The target was a DUF2969 domain-containing protein from Fructobacillus.

Target sequence: MSKKNQSFAVSLKKEGDLVKVFVDEREIGQIEENQGTFAGTLGKQVVIASAQSEDEALQAMLASYNLYY

Starting antibody Fv, numbered sequentially along each chain: VH: QVQLPESGPRLVKPSETLSLTCSVSGESISSYIHFWTWIRQHPGKGLEWIGNILSTGLAYYSPSLKTRLTISIDTSKNQFYLRLNSATAADTAVYYCARFSSSYSGGWFTRHIMDVWGQGTTVTVSS VL: DIVMTQSPLSLPVTPGEPASISCRSSQSPVNSNGKPLVDWYLQKPGQSPQLLIYLTENRFSGVPDRFSGSGSGTYFTLKISRVEAEDVGVYYCMQRSRLTITFGQGTKVEIK

Co-folded model of the target and the binder:
């Protein structure tokens, strides 16, 4: 029964040039693609400036969010 | 098997910089989902978190140490580092590196746990 | 910083008896969805710390089921249903909310 206390549901919503990131239905930040690289932000905190993929940017954002938030 | 051996000088003079290296083996430090962590334990006392760093360079520091503290990472060497300026006797401790690990799969992100610790290295700050 | 205060600081136990350690936080250490970010560690003599309980109540892999964690608000408890000789060491609670990590002072568990 503790599995949902250990894991977060993640969803993405594309809005123009941005991908908004949601954890448990709350927007936590966004990913922006710029010429093949991906920047990930939590609120106004840049977590990663130039990931090689959307998934890598997402992983970095979730690591910071999950540890402390 | 992931291992996190700590290394660096075991004796540091007061006012000098305490510098340690954590060498990560058994996996790549380049993962974006692990926080690489420094923790210390003063003689006969409890654990104190120093700070941690993500492979992107994003670091979080203990407020009590922040003004003297730098944590850095070199993904090409699979290492992360602790630098603590202006050392005093109060910095004498066993220093541990540790990994806060997680996973992401199938739209689910698993919460971090500190599941891997180094063996610890004693650093003494004394004349 | 959230201050974590453990009680007792020293806990002599008799094998086979239950033991209970509490940890009180100066503020509620909850994440954005209300889950308490409190973990428990054991440091056996001469060893690095090892994880026992994470997120208040979840046993880490390989941890015997005689260990249990609970709590809410600002009060958290680690219980050992029947203490064994191998359970000696120092127990730490830890919180990781609000961008910082803080440990309790430790509870030394030893055999009477």
């Amino acid at each position: 029964m503790s599995k949902k206390n250990q894991s977060f549901a993640v969803s993405l919503k594309k809005e123009g040039d941005l991908v908004k990131v949601f954890v448990d239905e709350r927007e936590i930040g966004q990913i922006e693609e710029n010429q093949g690289t991906f920047a990930g932000t939590l609120g106004k905190q840049v977590v990663i400036a130039s990931a090689q993929s959307e998934d890598e940017a997402l992983q970095a954002m979730l690591a910071s969010y999950n540890l402390y938030y | 098997q992931v291992q996190l051996p700590e290394s660096g000088p075991r004796l540091v003079k007061p006012s000098e910089t305490l510098s340690l290296t954590c060498s990560v083996s058994g996996e790549s430090i380049s993962s974006y989902i692990h926080f690489w962590t420094w923790i210390r334990q003063h003689p006969g006392k409890g654990l104190e978190w120093i700070g941690n760093i993500l492979s992107t360079g994003l670091a979080y520091y203990s407020p009590s140490l922040k003004t003297r503290l730098t944590i850095s990472i070199d993904t090409s060497k699979n290492q992360f580092y602790l630098r603590l300026n202006s050392a005093t006797a109060a910095d004498t401790a066993v220093y541990y590196c540790a990994r806060f690990s997680s996973s992401y799969s199938g739209g689910w992100f698993t919460r971090h746990i500190m599941d891997v610790w180094g063996q610890g290295t004693t650093v003494t700050v004394s004349s | 910083d959230i201050v974590m205060t453990q009680s007792p600081l020293s806990l002599p136990v008799t094998p086979g008896e239950p033991a209970s350690i509490s940890c009180r936080s100066s503020q509620s250490p909850v994440n954005s969805n209300g889950k308490p970010l409190v973990d428990w560690y054991l440091q056996k003599p001469g060893q690095s710390p090892q994880l026992l309980i994470y997120l208040t109540e979840n046993r880490f892999s390989g941890v015997p089921d005689r260990f249990s964690g609970s709590g809410s608000g600002t009060y958290f408890t680690l219980k050992i249903s029947r203490v064994e000789a191998e359970d000696v060491g120092v127990y730490y609670c830890m919180q990781r909310s609000r961008l910082t990590i803080t440990f309790g002072q430790g509870t030394k568990v030893e055999i009477k």

The structures and binding effects described here were all computed, and none was measured.

## Round 1: light-chain S32A

Light-chain S32A was likely a wash in predicted binding. The serine, in CDR-L1, had made a hydrogen bond involving backbone with target R26, and alanine only grazed that residue. We can infer that the bond contributed little. The starting design remained the running best.

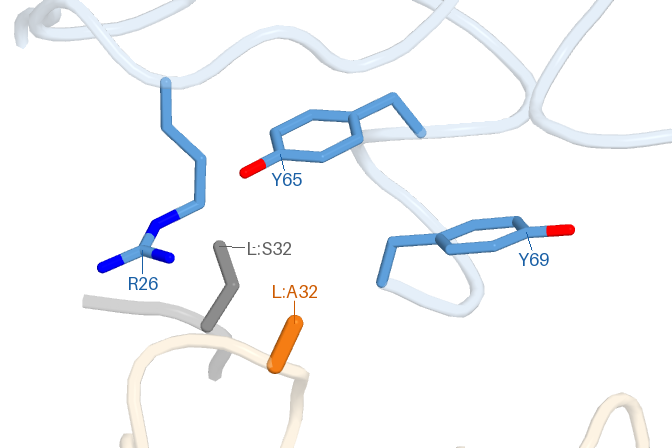
Light-chain S32A is shown near target R26, Y65 and Y69, with the old side chain gray, the new one orange and the target's residues blue. These views use one predicted model apiece and draw its polar contacts as dashes; the text counts only contacts that most of the models share.

## Round 2: heavy-chain R111G

Carrying heavy-chain R111G, the binder was impaired in predicted binding relative to the running best. This CDR-H3 arginine had lain against target Q6, F8 and N66, sharing a backbone hydrogen bond with Q6. With glycine, the complex could not be modelled reliably. Glycine removes the side chain and frees the backbone, either of which might have unsettled the loop. We kept the arginine.

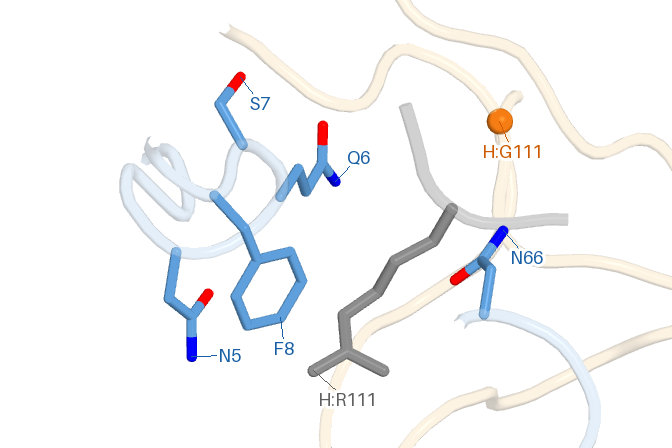
Heavy-chain R111G is shown with target N5, Q6, S7, F8 and N66.

## Round 3: heavy-chain W108R

With heavy-chain W108R, the binder's predicted hold on the target tightened. The CDR-H3 tryptophan had rested along the target strand at S7, F8 and A9. Arginine preserved those contacts and added hydrogen bonds to both the side chain and backbone of S7. Nearby, heavy-chain S102 gained a hydrogen bond to target N66.

A strand edge offers polar partners, and a long, flexible hydrogen-bond donor probably reached them better than a rigid ring. This variant became the running best.

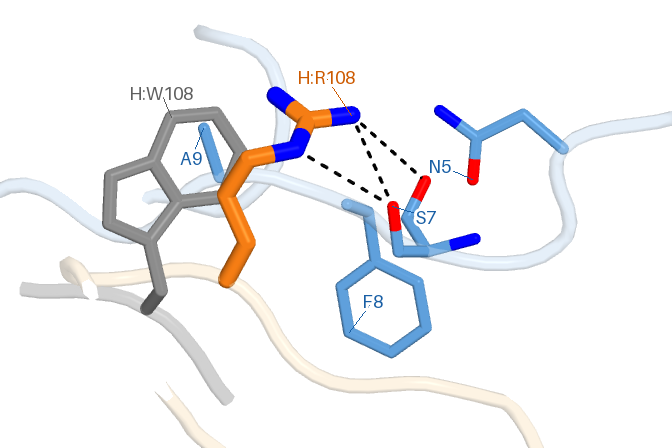
Heavy-chain W108R is shown with target N5, S7, F8 and A9.

## Round 4: heavy-chain F100G

Versus the running best, heavy-chain F100G was predicted to bind worse. The phenylalanine in CDR-H3 had touched L67 on the target helix, whereas glycine made no lasting contact. Heavy-chain F35 and L54 also lost target A63, although heavy-chain Y32 and I33 gained contacts. The ring may have supported the surrounding binder surface as well as covering the leucine, and it stayed.

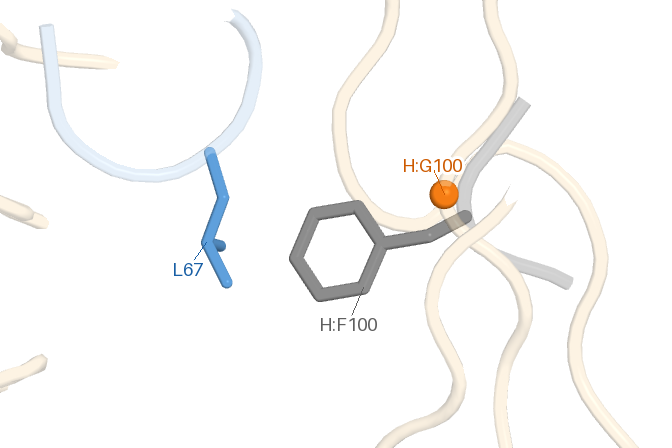
Heavy-chain F100G is shown with target L67.

## Round 5: light-chain R96S

Light-chain R96S came out as strongly affinity-lowering in the prediction. From CDR-L3, the arginine had leaned against target L67 and hydrogen-bonded to its backbone. The serine variant gave no trustworthy binding arrangement. Backbone carbonyls near the end of a helix often lack partners, which suits arginine, and serine was presumably too short to take over. The substitution was dropped.

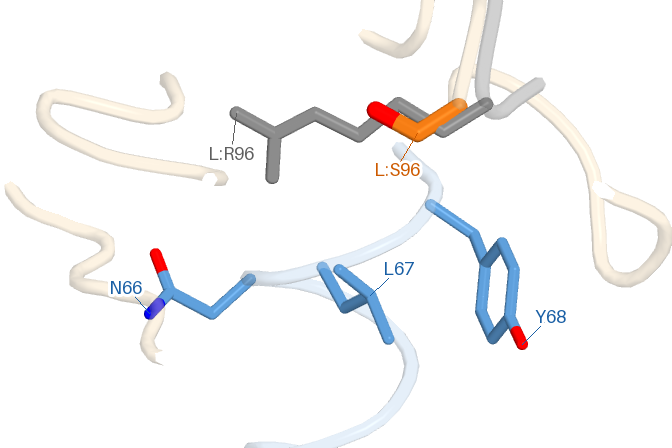
Light-chain R96S, laid onto the earlier design's pose, is shown with target N66, L67 and Y68.

## Round 6: heavy-chain R108Y

The predicted outcome of heavy-chain R108Y for engagement of the target was a loss. Tyrosine still lay against target F8 and A9 but gave up arginine's contact and hydrogen bonds with S7. Light-chain N58 also lost its hydrogen bond to target Q6. Both aromatics had now trailed arginine here, suggesting that bonding to S7 mattered more than ring surface. R108 remained.

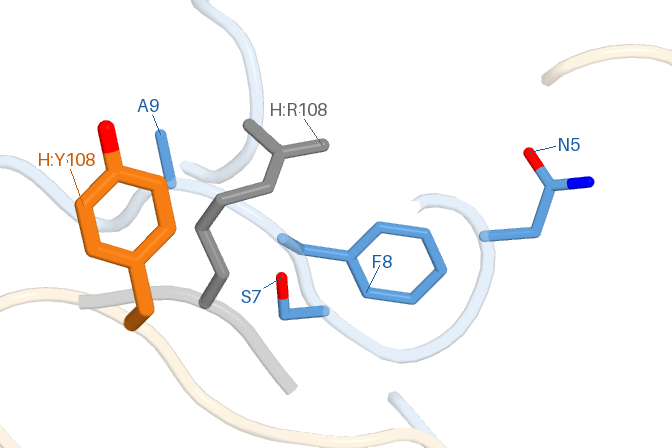
Heavy-chain R108Y is shown with target N5, S7, F8 and A9.

## Round 7: heavy-chain Y104L

Heavy-chain Y104L likely left predicted binding about where it was. In the running best, this CDR-H3 tyrosine only brushed target Q59 and L62, and leucine had no persistent contact. Elsewhere, heavy-chain R111 gained a hydrogen bond to the backbone of target Y69, while heavy-chain T56 lost target E56. There was apparently little to lose at 104 in this background. The running best was unchanged.

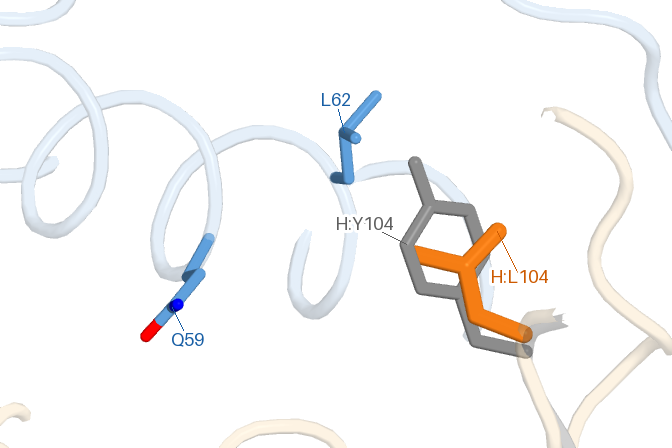
Heavy-chain Y104L is shown with target Q59 and L62.

## Round 8: heavy-chain F109L

Carrying heavy-chain F109L, the binder was greatly improved in predicted binding over the running best. The CDR-H3 phenylalanine had sat between the target's strand and helix, touching F8, V10, L62 and N66. Leucine kept the backbone hydrogen bond with F8 and the contacts with L62 and N66, but traded packing against F8 and V10 for Y65.

Farther away, heavy-chain Y32 gained target I48 and A60, and heavy-chain I33 gained Q59, while some CDR-H2 contacts disappeared. A smaller, branched hydrophobe may have let the loop settle more comfortably against the helix. This became the running best, carrying heavy-chain W108R/F109L.

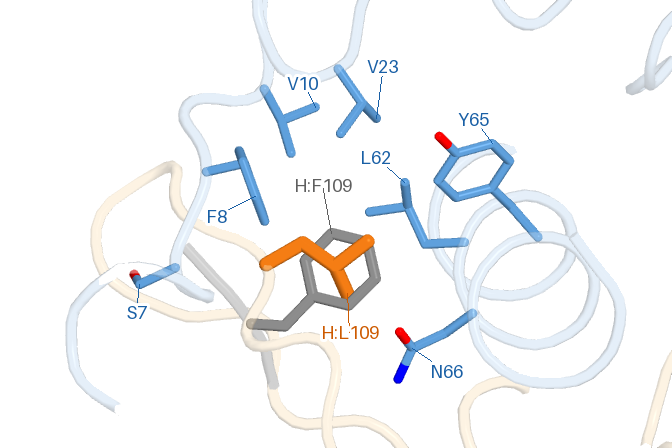
Heavy-chain F109L is shown with target S7, F8, V10, V23, L62, Y65 and N66.

## Round 9: light-chain S32L

With light-chain S32L, the modelled hold on the target loosened sharply. By now the serine had no steady partner. Leucine reached target Y65 and Y69 and formed a backbone hydrogen bond with Y69. Across the interface, CDR-H2 recovered contacts, but heavy-chain Y32 lost target I48 and A60, and heavy-chain F35 lost Y68.

Since alanine had been tolerated, the added bulk may have shifted the whole binder. Notice that new local contacts did not guarantee a better design. We kept the serine.

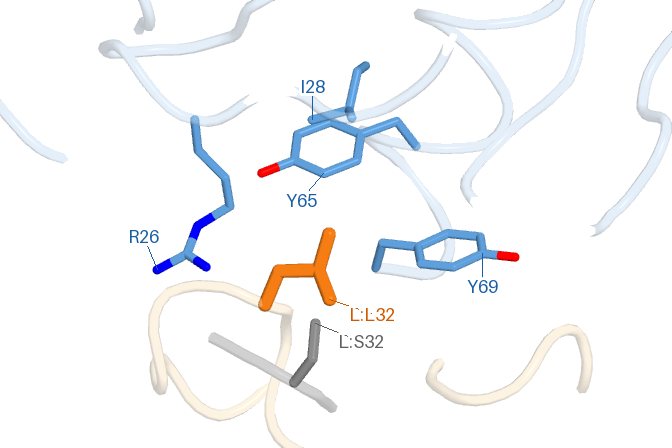
Light-chain S32L is shown with target R26, I28, Y65 and Y69.

## Round 10: light-chain N33K

Versus the running best, light-chain N33K was predicted to bind about equally well. The CDR-L1 asparagine had only skimmed target R26, Y65 and Y69. Lysine lay against R26, bringing like charges together. Perhaps the added contact offset the repulsion, or both were weak at this edge. The substitution was not carried forward.

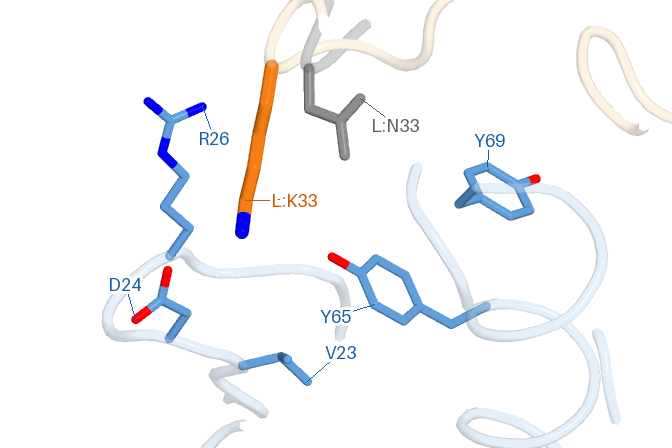
Light-chain N33K is shown with target V23, D24, R26, Y65 and Y69.

## Round 11: light-chain R96E

Light-chain R96E was computed to be strongly affinity-lowering. In the running best, the arginine touched target L67 and hydrogen-bonded to the backbone of both N66 and L67. With glutamate, the binder could not be placed with confidence. A carboxylate cannot donate those bonds and would be expected to repel carbonyl oxygens. Neutral serine had also fared badly, so losing arginine may have been explanation enough. R96 stayed.

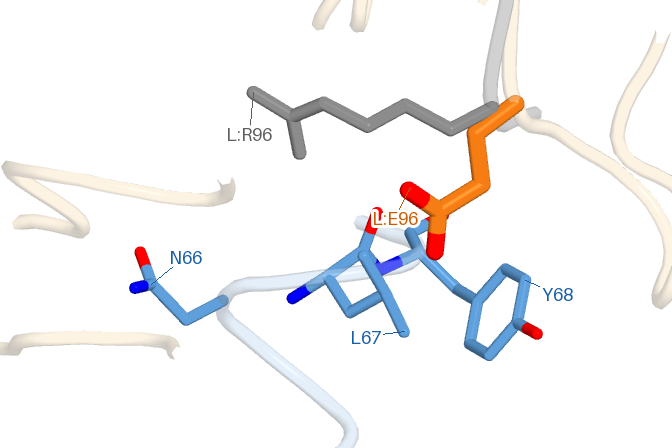
Light-chain R96E, laid onto the earlier design's pose, is shown with target N66, L67 and Y68.

## Round 12: heavy-chain T56D

For predicted engagement of the target, heavy-chain T56D brought essentially no change. The CDR-H2 threonine had rested against target I48, which aspartate scarcely reached. Heavy-chain R111 also lost its hydrogen bond to the backbone of target N66. Aspartate is a poor partner for isoleucine, so the tolerance suggested a minor contact. The running best stood.

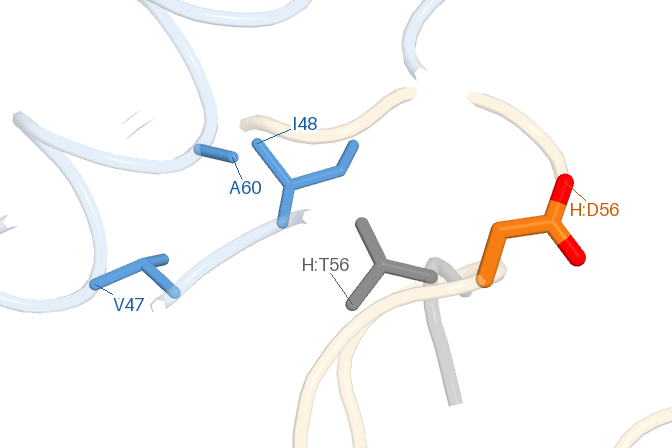
Heavy-chain T56D is shown with target V47, I48 and A60.

## Round 13: light-chain L99W

Light-chain L99W was likely a major setback for predicted binding. The CDR-L3 leucine had nestled against target Y68 and Y69. Tryptophan kept both, extended to S64 and Q45, and hydrogen-bonded to Q45.

Yet heavy-chain Y32 again lost target I48 and A60, and heavy-chain F35 lost Y68, while other heavy-chain contacts formed. The resemblance to round 9 suggested that a larger light-chain residue had displaced the heavy chain from its preferred seat. Leucine was retained.

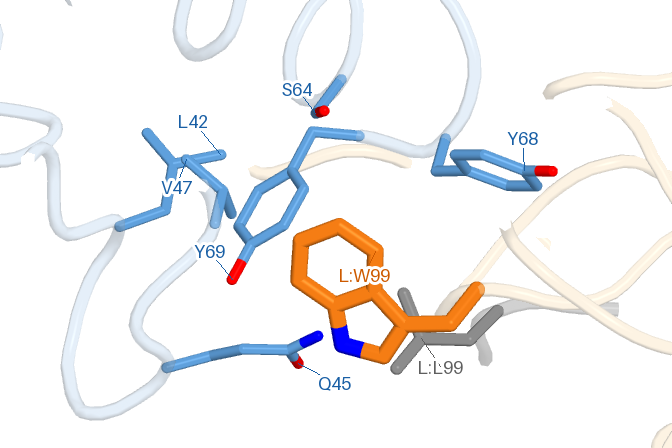
Light-chain L99W is shown with target L42, Q45, V47, S64, Y68 and Y69.

## Round 14: heavy-chain Y32A

Carrying heavy-chain Y32A, the binder was predicted to bind less well than the running best. This CDR-H1 tyrosine had spanned target I48, E56, Q59 and A60, and alanine reached only Q59. Neighboring contacts rearranged, with heavy-chain T56 losing target I48 and heavy-chain F35 losing Y68. The broad ring probably bridged strand and helix in a way a methyl group could not. We kept the tyrosine.

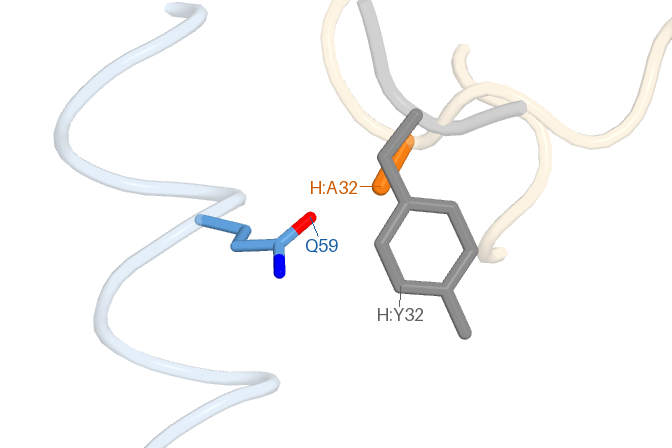
Heavy-chain Y32A is shown with target Q59, with the old binder laid onto the new pose.

## Round 15: light-chain R96W

With light-chain R96W, the predicted grip on the target weakened greatly. Arginine's hydrogen bonds to the backbone of target N66 and L67 were at stake again, and no dependable model of the complex emerged. Small, acidic and aromatic replacements had all fared badly, pointing to a need for arginine's combination of reach, charge and donor groups. The running best did not change.

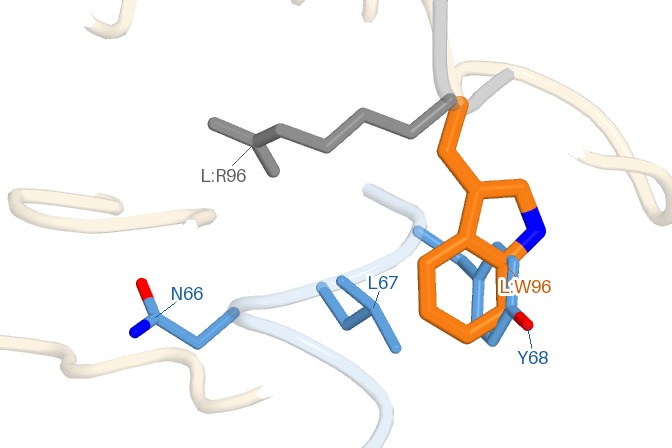
Light-chain R96W, laid onto the earlier design's pose, is shown with target N66, L67 and Y68.

## Round 16: heavy-chain Y32K

Against the running best, heavy-chain Y32K was expected to bind more weakly. Like alanine, lysine kept target Q59 and lost I48, E56 and A60. Its positive charge found no salt bridge with E56. Length and charge apparently could not replace the tyrosine's flat surface, and the substitution was set aside.

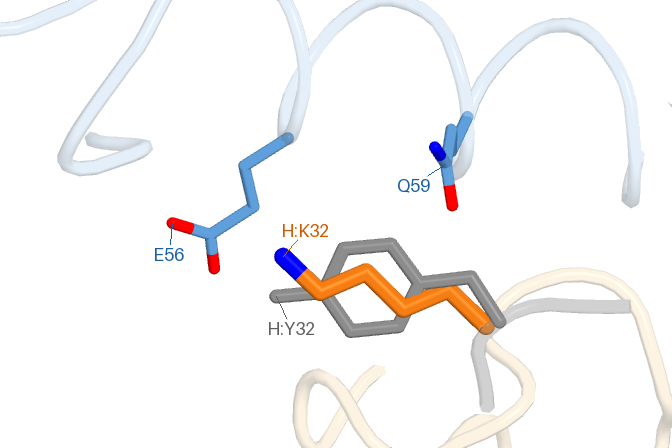
Heavy-chain Y32K is shown with target E56 and Q59, with the old binder laid onto the new pose.

## What the target wants from a binder

The overall best design came from round 8 and carried heavy-chain W108R/F109L. It was predicted to bind far better than the start, with a confidently modelled interface.

Final sequence: VH: QVQLPESGPRLVKPSETLSLTCSVSGESISSYIHFWTWIRQHPGKGLEWIGNILSTGLAYYSPSLKTRLTISIDTSKNQFYLRLNSATAADTAVYYCARFSSSYSGGRLTRHIMDVWGQGTTVTVSS VL: DIVMTQSPLSLPVTPGEPASISCRSSQSPVNSNGKPLVDWYLQKPGQSPQLLIYLTENRFSGVPDRFSGSGSGTYFTLKISRVEAEDVGVYYCMQRSRLTITFGQGTKVEIK

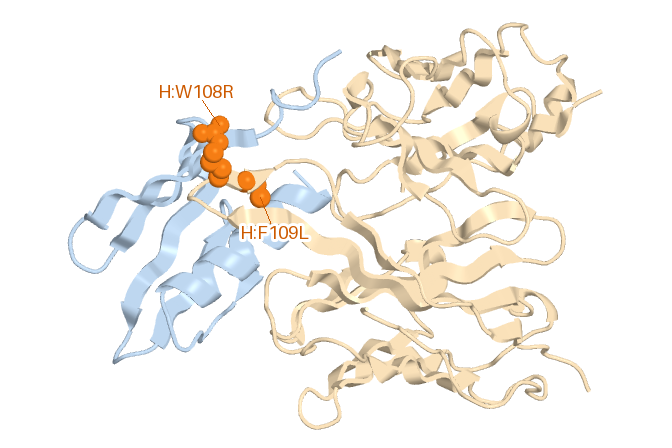
The whole final complex is shown with the target pale blue, the binder pale orange and the side chains that differ from the start as orange spheres.

The predictions favored a CDR-H3 that paired its backbone with target Q6, F8 and V10. Within that loop, they preferred arginine at heavy-chain 108 to bond with target S7, leucine at 109 against target L62, Y65 and N66, and arginine at 111. Along the target helix, they favored aromatic rings at heavy-chain 32 and 100. Near its end, they strongly favored light-chain R96, donating hydrogen bonds to the backbone of target N66 and L67, with the moderately sized light-chain L99 beside target Y68 and Y69.

Light-chain 33 and heavy-chain 56 and 104 tolerated the substitutions tried, as did light-chain 32 when it stayed small. The predictions argued against replacing light-chain R96, putting glycine at heavy-chain 100 or 111, using aromatics at heavy-chain 108, and adding bulk at light-chain 32 or 99, even when that bulk made new contacts.